Scientist: What surface does this 75-residue minibinder cover on its target, a bacterial DUF192 domain-containing protein?

The target is: MRLLYNDKEIVLYECKSFFSRLKGFMFTKNIDKALLFDRCNSIHTFFMKENIDVIMCDKDNNILYYYKDLGKNKVILPKKNVRKVFETPSNYFDIEIGKKMIISEN

The starting binder is: LMRRFRRALVRLLRKYKEGGVVVITPEQFLEAAKEALREIGVPVPDDPASEKAYLALAQGAITPSGPGFDDDVED

Modelled complex:
Amino acid sequence: MRLLYNDKEIVLYECKSFFSRLKGFMFTKNIDKALLFDRCNSIHTFFMKENIDVIMCDKDNNILYYYKDLGKNKVILPKKNVRKVFETPSNYFDIEIGKKMIISEN
Amino acid sequence: LMRRFRRALVRLLRKYKEGGVVVITPEQFLEAAKEALREIGVPVPDDPASEKAYLALAQGAITPSGPGFDDDVED
């Protein structure tokens, strides 16, 4: 899978299993891919080694919330209408609220 | 039970909210998890192995797996 926004794309991994959702990018350096958490409306950054961007979307991939360069020791509490959370390398996409994230299956 | 735990935990975490984001240390997060367990009537023994379990439970409640996803949202 790939995550697309404007003229940029990145490899996307969906965290489906209990372990992958629990781990996320914890303890990870040199982040070079994005994560998708489907059926998710909250996140934490405990044990993060790098800052990340967090992009919170509704069921149709409309961008509702954007947390740029989010540091460790944070929790984003459940947000209304959020159904999907993307985590990307810090400052990778130039996100605008109300636009869409695009998921490609190739 | 997990929904009750998550609801209690989310409510307790709001007191650490700064600019729309909860700013909290792992130690404070663990204490919030323990208090959430007490509120829903779950025993909270003090041994180190139990505390690791509380932390994992709280992390899992914030990023849930499987069909237990819940729309508990506070303004």

Colleague: Mostly loops, where the target's hydrophobic Phe46, Phe47, Val75 and Leu77 accompany several lysines and arginines. All structures and outcomes here are computed rather than measured, reflecting how favorable each variant's predicted interface looks. Each step changes the incumbent, the best design so far.

Scientist: What about changing binder threonine 63 to tryptophan?

Colleague: Thr63, in helix 3, rests against target Ile43. The change is computed to be unfavorable. Tryptophan keeps that contact and reaches target Phe37 and Cys40, but binder Ile62 loses target His44, so the bulk may disturb neighboring packing.

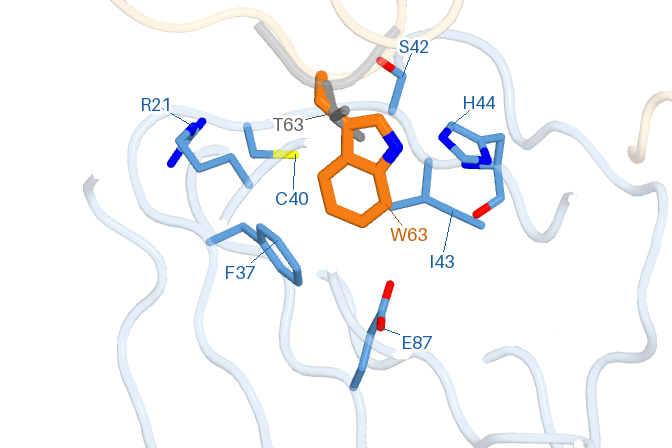
Threonine 63 to tryptophan near target Phe37, Cys40 and Ile43, with the old side chain gray, the new orange and target residues blue. Each close-up shows one of several predicted models, with close polar atoms joined by dashes; the description keeps to bonds found in a majority of the models.

Scientist: And isoleucine 62 to histidine?

Colleague: This helix 3 residue nestles among target Ser42, Ile43, His44 and Val75, its backbone hydrogen-bonded to Ser42. The result is a predicted loss. Only the hydrogen bond and Val75 contact remain, and a polar ring probably suits this site poorly.

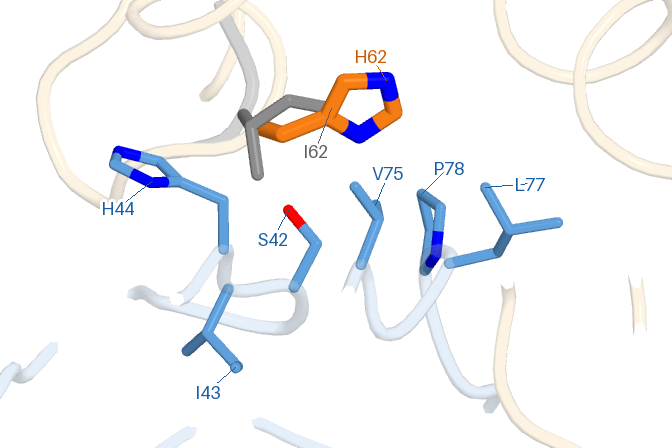
Isoleucine 62 to histidine, with target Ser42, Ile43, His44 and Val75.

Scientist: How does valine 22 to histidine fare?

Colleague: Val22, in a loop, pairs its backbone with target Val75 and touches both Val75 and Leu77. Histidine is expected to reduce affinity. The pairing survives without the packing, suggesting that the nonpolar side chain matters too.

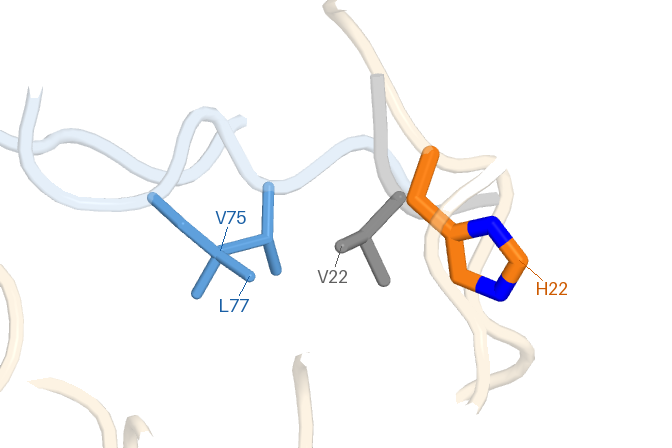
Valine 22 to histidine beside target Val75 and Leu77.

Scientist: Leucine 13 to tyrosine?

Colleague: Leu13, in helix 1, meets target Leu77. Tyrosine is predicted to be harmful. It still meets Leu77, and packing is added elsewhere, so the contacts don't explain the result.

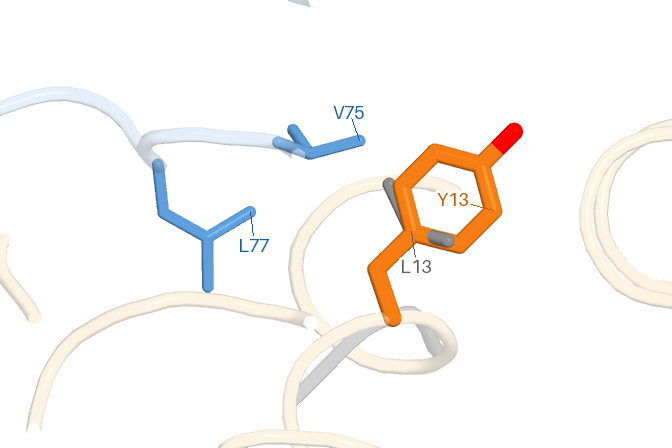
Leucine 13 to tyrosine near target Val75 and Leu77.

Scientist: What happens with threonine 25 to phenylalanine?

Colleague: This loop residue only grazes target Phe46. The step is computed to be neutral and isn't kept. The ring merely brushes target Phe46 and Asn73, probably burying little surface.

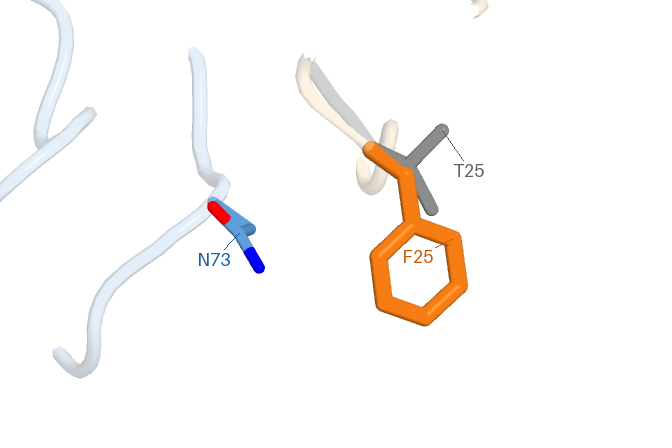
Threonine 25 to phenylalanine near target Asn73.

Scientist: And proline 26 to lysine?

Colleague: Pro26, in helix 2, lies against target Phe46. Lysine is predicted to be harmless. It also reaches target Phe47, without evident benefit, so the starting design remains the incumbent.

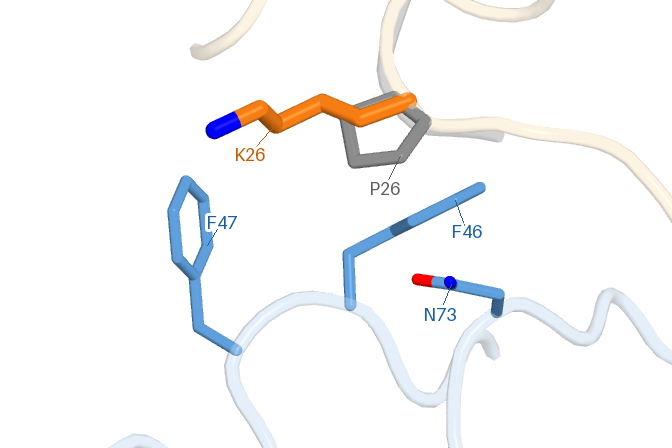
Proline 26 to lysine, with target Phe46, Phe47 and Asn73.

Scientist: What about proline 64 to alanine?

Colleague: Pro64 follows helix 3, its backbone hydrogen-bonded to target Arg21. This is a predicted gain, and Ala64 is carried forward. Alanine hardly contacts target Arg21 or Arg39, but the backbone of binder Thr63 now bonds to Arg21. Removing proline's rigid ring may let the loop settle better.

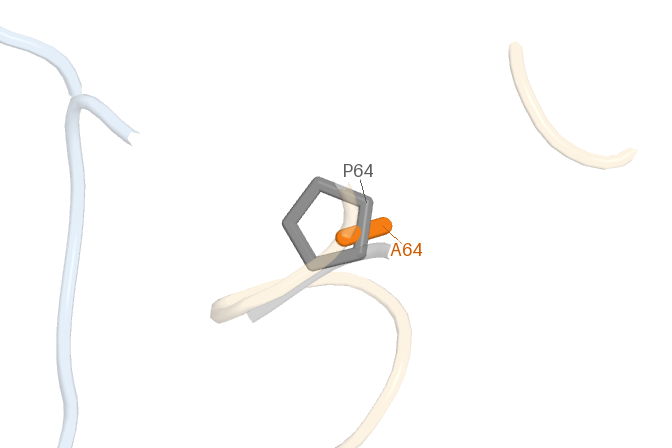
Proline 64 to alanine, with no target residue close enough to draw.

Scientist: Isoleucine 62 to leucine?

Colleague: Ile62 still contacts target Ser42, Ile43, His44 and Val75. Predicted affinity is about unchanged, so isoleucine stays. Leucine retains just the Ser42 hydrogen bond and Val75 contact, as histidine does, suggesting that hydrophobic bulk matters more than the exact contacts.

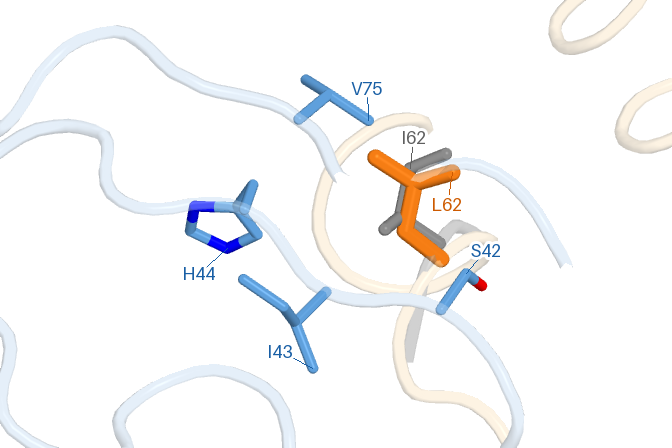
Isoleucine 62 to leucine among target Ser42, Ile43, His44 and Val75.

Scientist: How about serine 65 to glutamine?

Colleague: In the incumbent, this loop serine touches target Arg39. Glutamine is computed to be favorable and is kept. It contacts both Arg21 and Arg39 on the target, probably thanks to its longer polar side chain, while binder Gln59 gains contact with target Leu22.

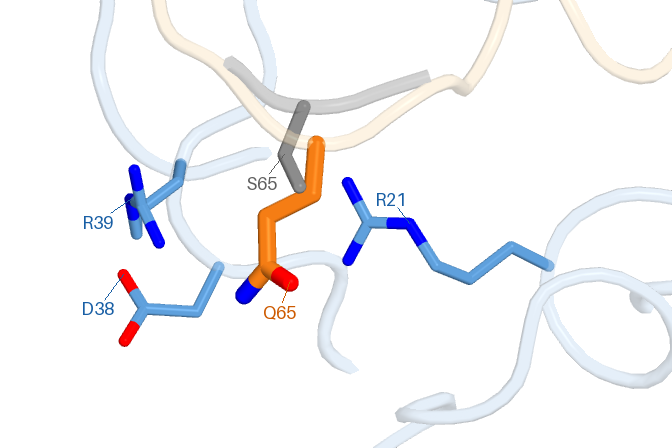
Serine 65 to glutamine beside target Arg21, Asp38 and Arg39.

Scientist: And aspartate 70 to methionine?

Colleague: Asp70, in the binder's tail, forms a salt bridge with target Arg83. The step is a predicted loss. Methionine lies along target Arg39, Cys40 and Asn41, which apparently doesn't repay the lost charge pair.

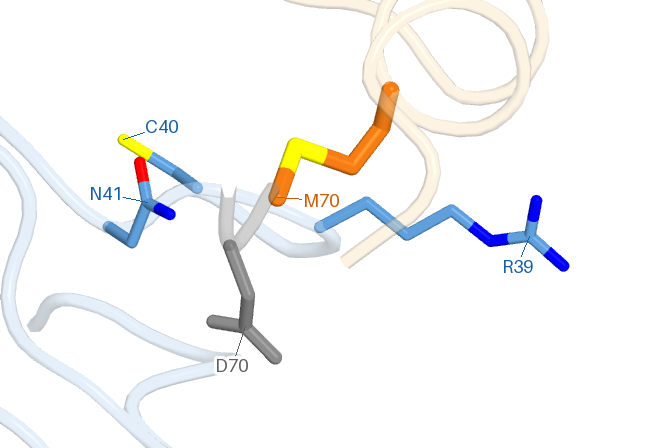
Aspartate 70 to methionine near target Arg39, Cys40 and Asn41, with the old binder overlaid on the new pose.

Scientist: What does isoleucine 62 to serine do?

Colleague: Ile62 sits against target Ser42, Ile43, His44 and Val75. Serine is expected to reduce affinity sharply. It keeps the backbone bond to Ser42 but packs only against His44. Being both small and polar, it probably leaves the site underfilled.

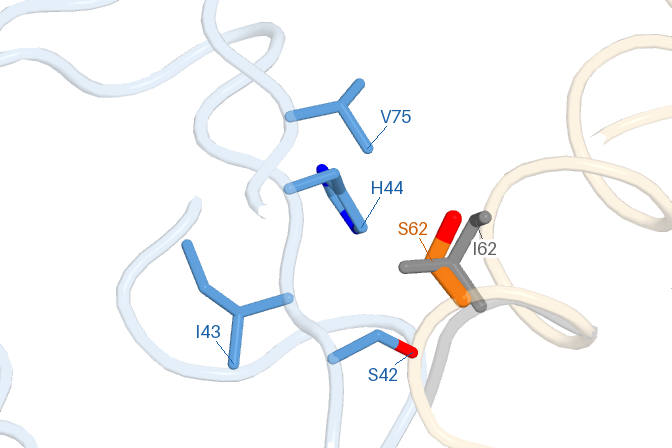
Isoleucine 62 to serine, with target Ser42, Ile43, His44 and Val75.

Scientist: Glutamine 59 to methionine?

Colleague: Gln59, in helix 3, touches target Leu22 and His44. Methionine is expected to enhance affinity and joins the incumbent. It keeps both contacts and adds target Met26, Phe46 and Phe47. A flexible, nonpolar chain likely fits this hydrophobic patch better than an amide does.

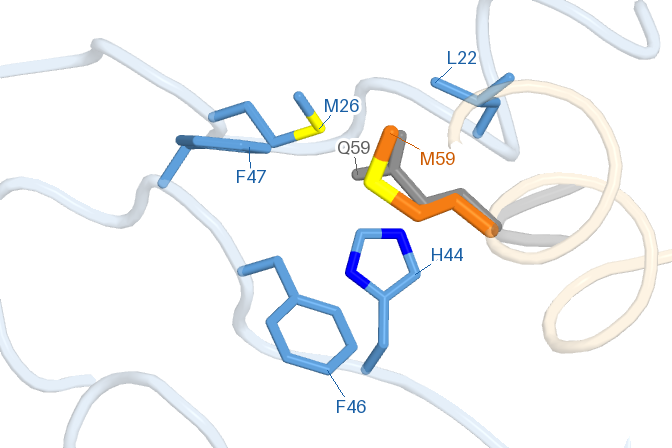
Glutamine 59 to methionine among target Leu22, Met26, His44, Phe46 and Phe47.

Scientist: And leucine 57 to valine?

Colleague: Leu57, also in helix 3, skims target Phe18. The change is computed to be neutral and is set aside. Valine is similarly distant, so this position probably contributes little to the interface.

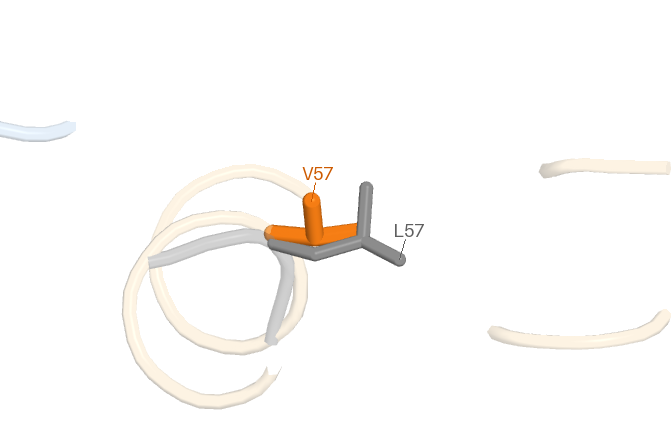
Leucine 57 to valine, with no target residue near enough to show.

Scientist: What about valine 21 to tyrosine?

Colleague: This loop valine contacts target Tyr67. There is no predicted gain or loss, and valine stays. Tyrosine spreads across target Tyr67, Leu70, Lys74 and Ile76, so broader contact alone needn't improve a design.

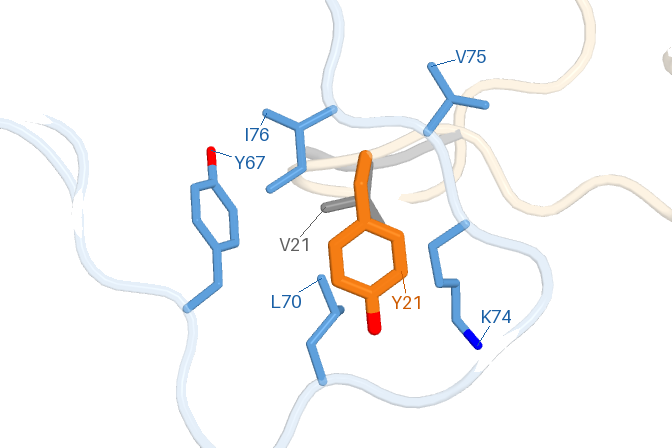
Valine 21 to tyrosine near target Tyr67, Leu70, Lys74 and Ile76.

Scientist: How does glycine 60 to glutamate fare?

Colleague: Gly60, in helix 3, makes only glancing contact with target Phe18 and Leu22. Glutamate is predicted to be harmful. It presses against Phe18, which binder Met2 no longer contacts. Placing a charge beside hydrophobic residues may cost more than a new salt bridge between binder Glu74 and target Lys79 returns.

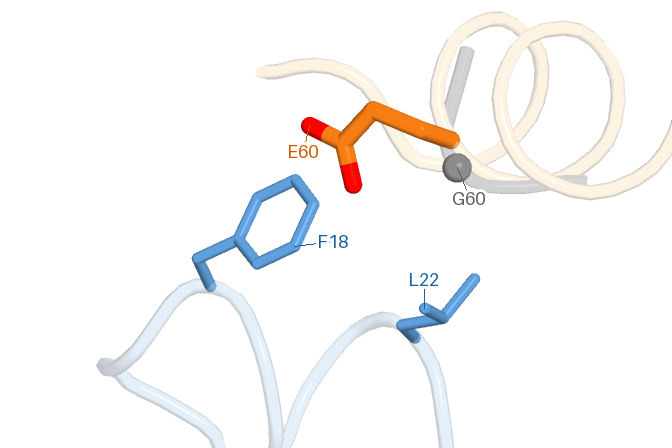
Glycine 60 to glutamate beside target Phe18 and Leu22.

Scientist: Isoleucine 24 to lysine?

Colleague: Ile24, in a loop, leans on target Phe46 and pairs its backbone with target Asn73. This is a large predicted loss. Lysine loses both interactions, scarcely reaching Asn73, and binder Val22 loses its pairing with target Val75. A charge here seems to unseat the whole segment.

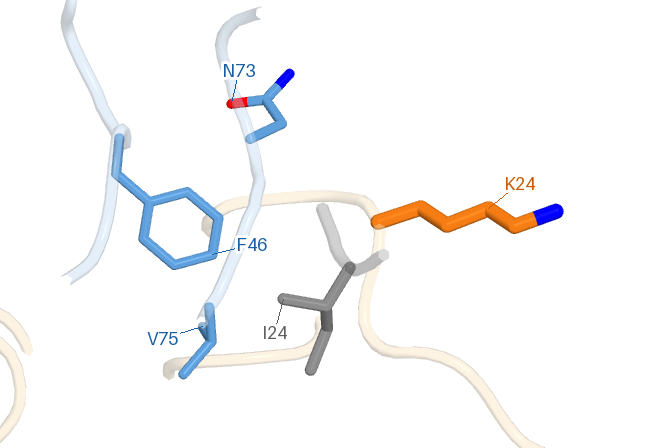
Isoleucine 24 to lysine, with target Phe46, Asn73 and Val75.

Scientist: And isoleucine 24 to leucine?

Colleague: Starting from the same contacts with target Phe46 and Asn73, the change is predicted to be harmless, though it isn't adopted. Leucine preserves both, supporting the inference that this position needs a hydrophobic side chain.

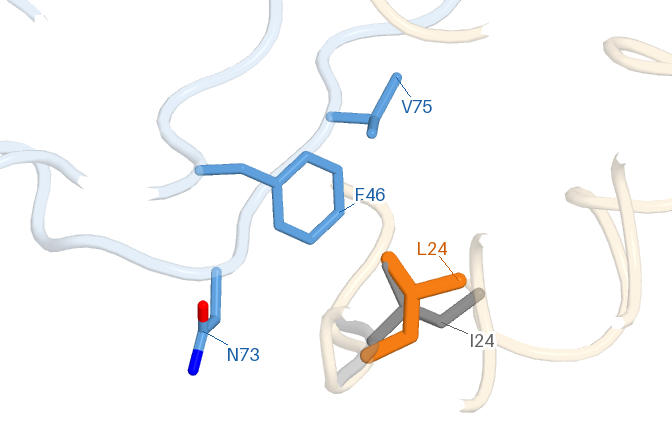
Isoleucine 24 to leucine beside target Phe46, Asn73 and Val75.

Scientist: Which design is best overall?

Colleague: The one combining proline 64 to alanine, serine 65 to glutamine and glutamine 59 to methionine. It is computed to be far more favorable than the start, with a confidently predicted interface.

Its sequence is: LMRRFRRALVRLLRKYKEGGVVVITPEQFLEAAKEALREIGVPVPDDPASEKAYLALAMGAITAQGPGFDDDVED

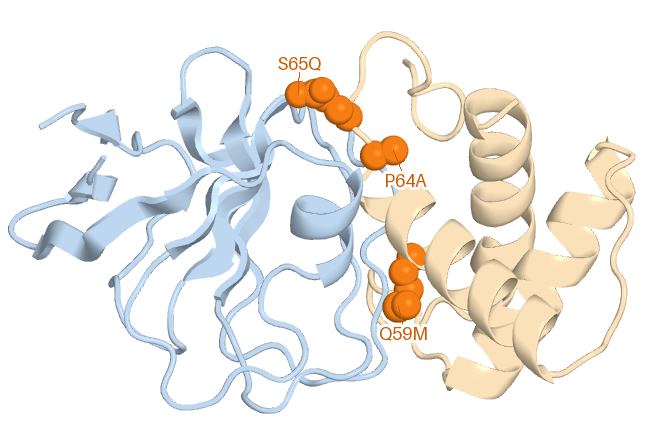
The final complex, with the target pale blue, the binder pale orange and side chains differing from the start as orange spheres.

Scientist: So what does this target want from a binder?

Colleague: The predictions favor nonpolar anchors: methionine at binder position 59 against the target patch around Leu22, Phe46 and Phe47, and isoleucine or leucine at binder positions 24 and 62, facing target Phe46 and Val75 respectively. They favor keeping binder Leu13 and Val22, along with the backbone pairing to target Asn73 and Val75. After helix 3, they prefer alanine at 64, glutamine at 65 reaching the target's arginines, and aspartate at 70 opposite target Arg83.

On the binder, they argue against polar or charged replacements at 22, 24 and 62, glutamate at 60, and large aromatic rings at 13 and 63.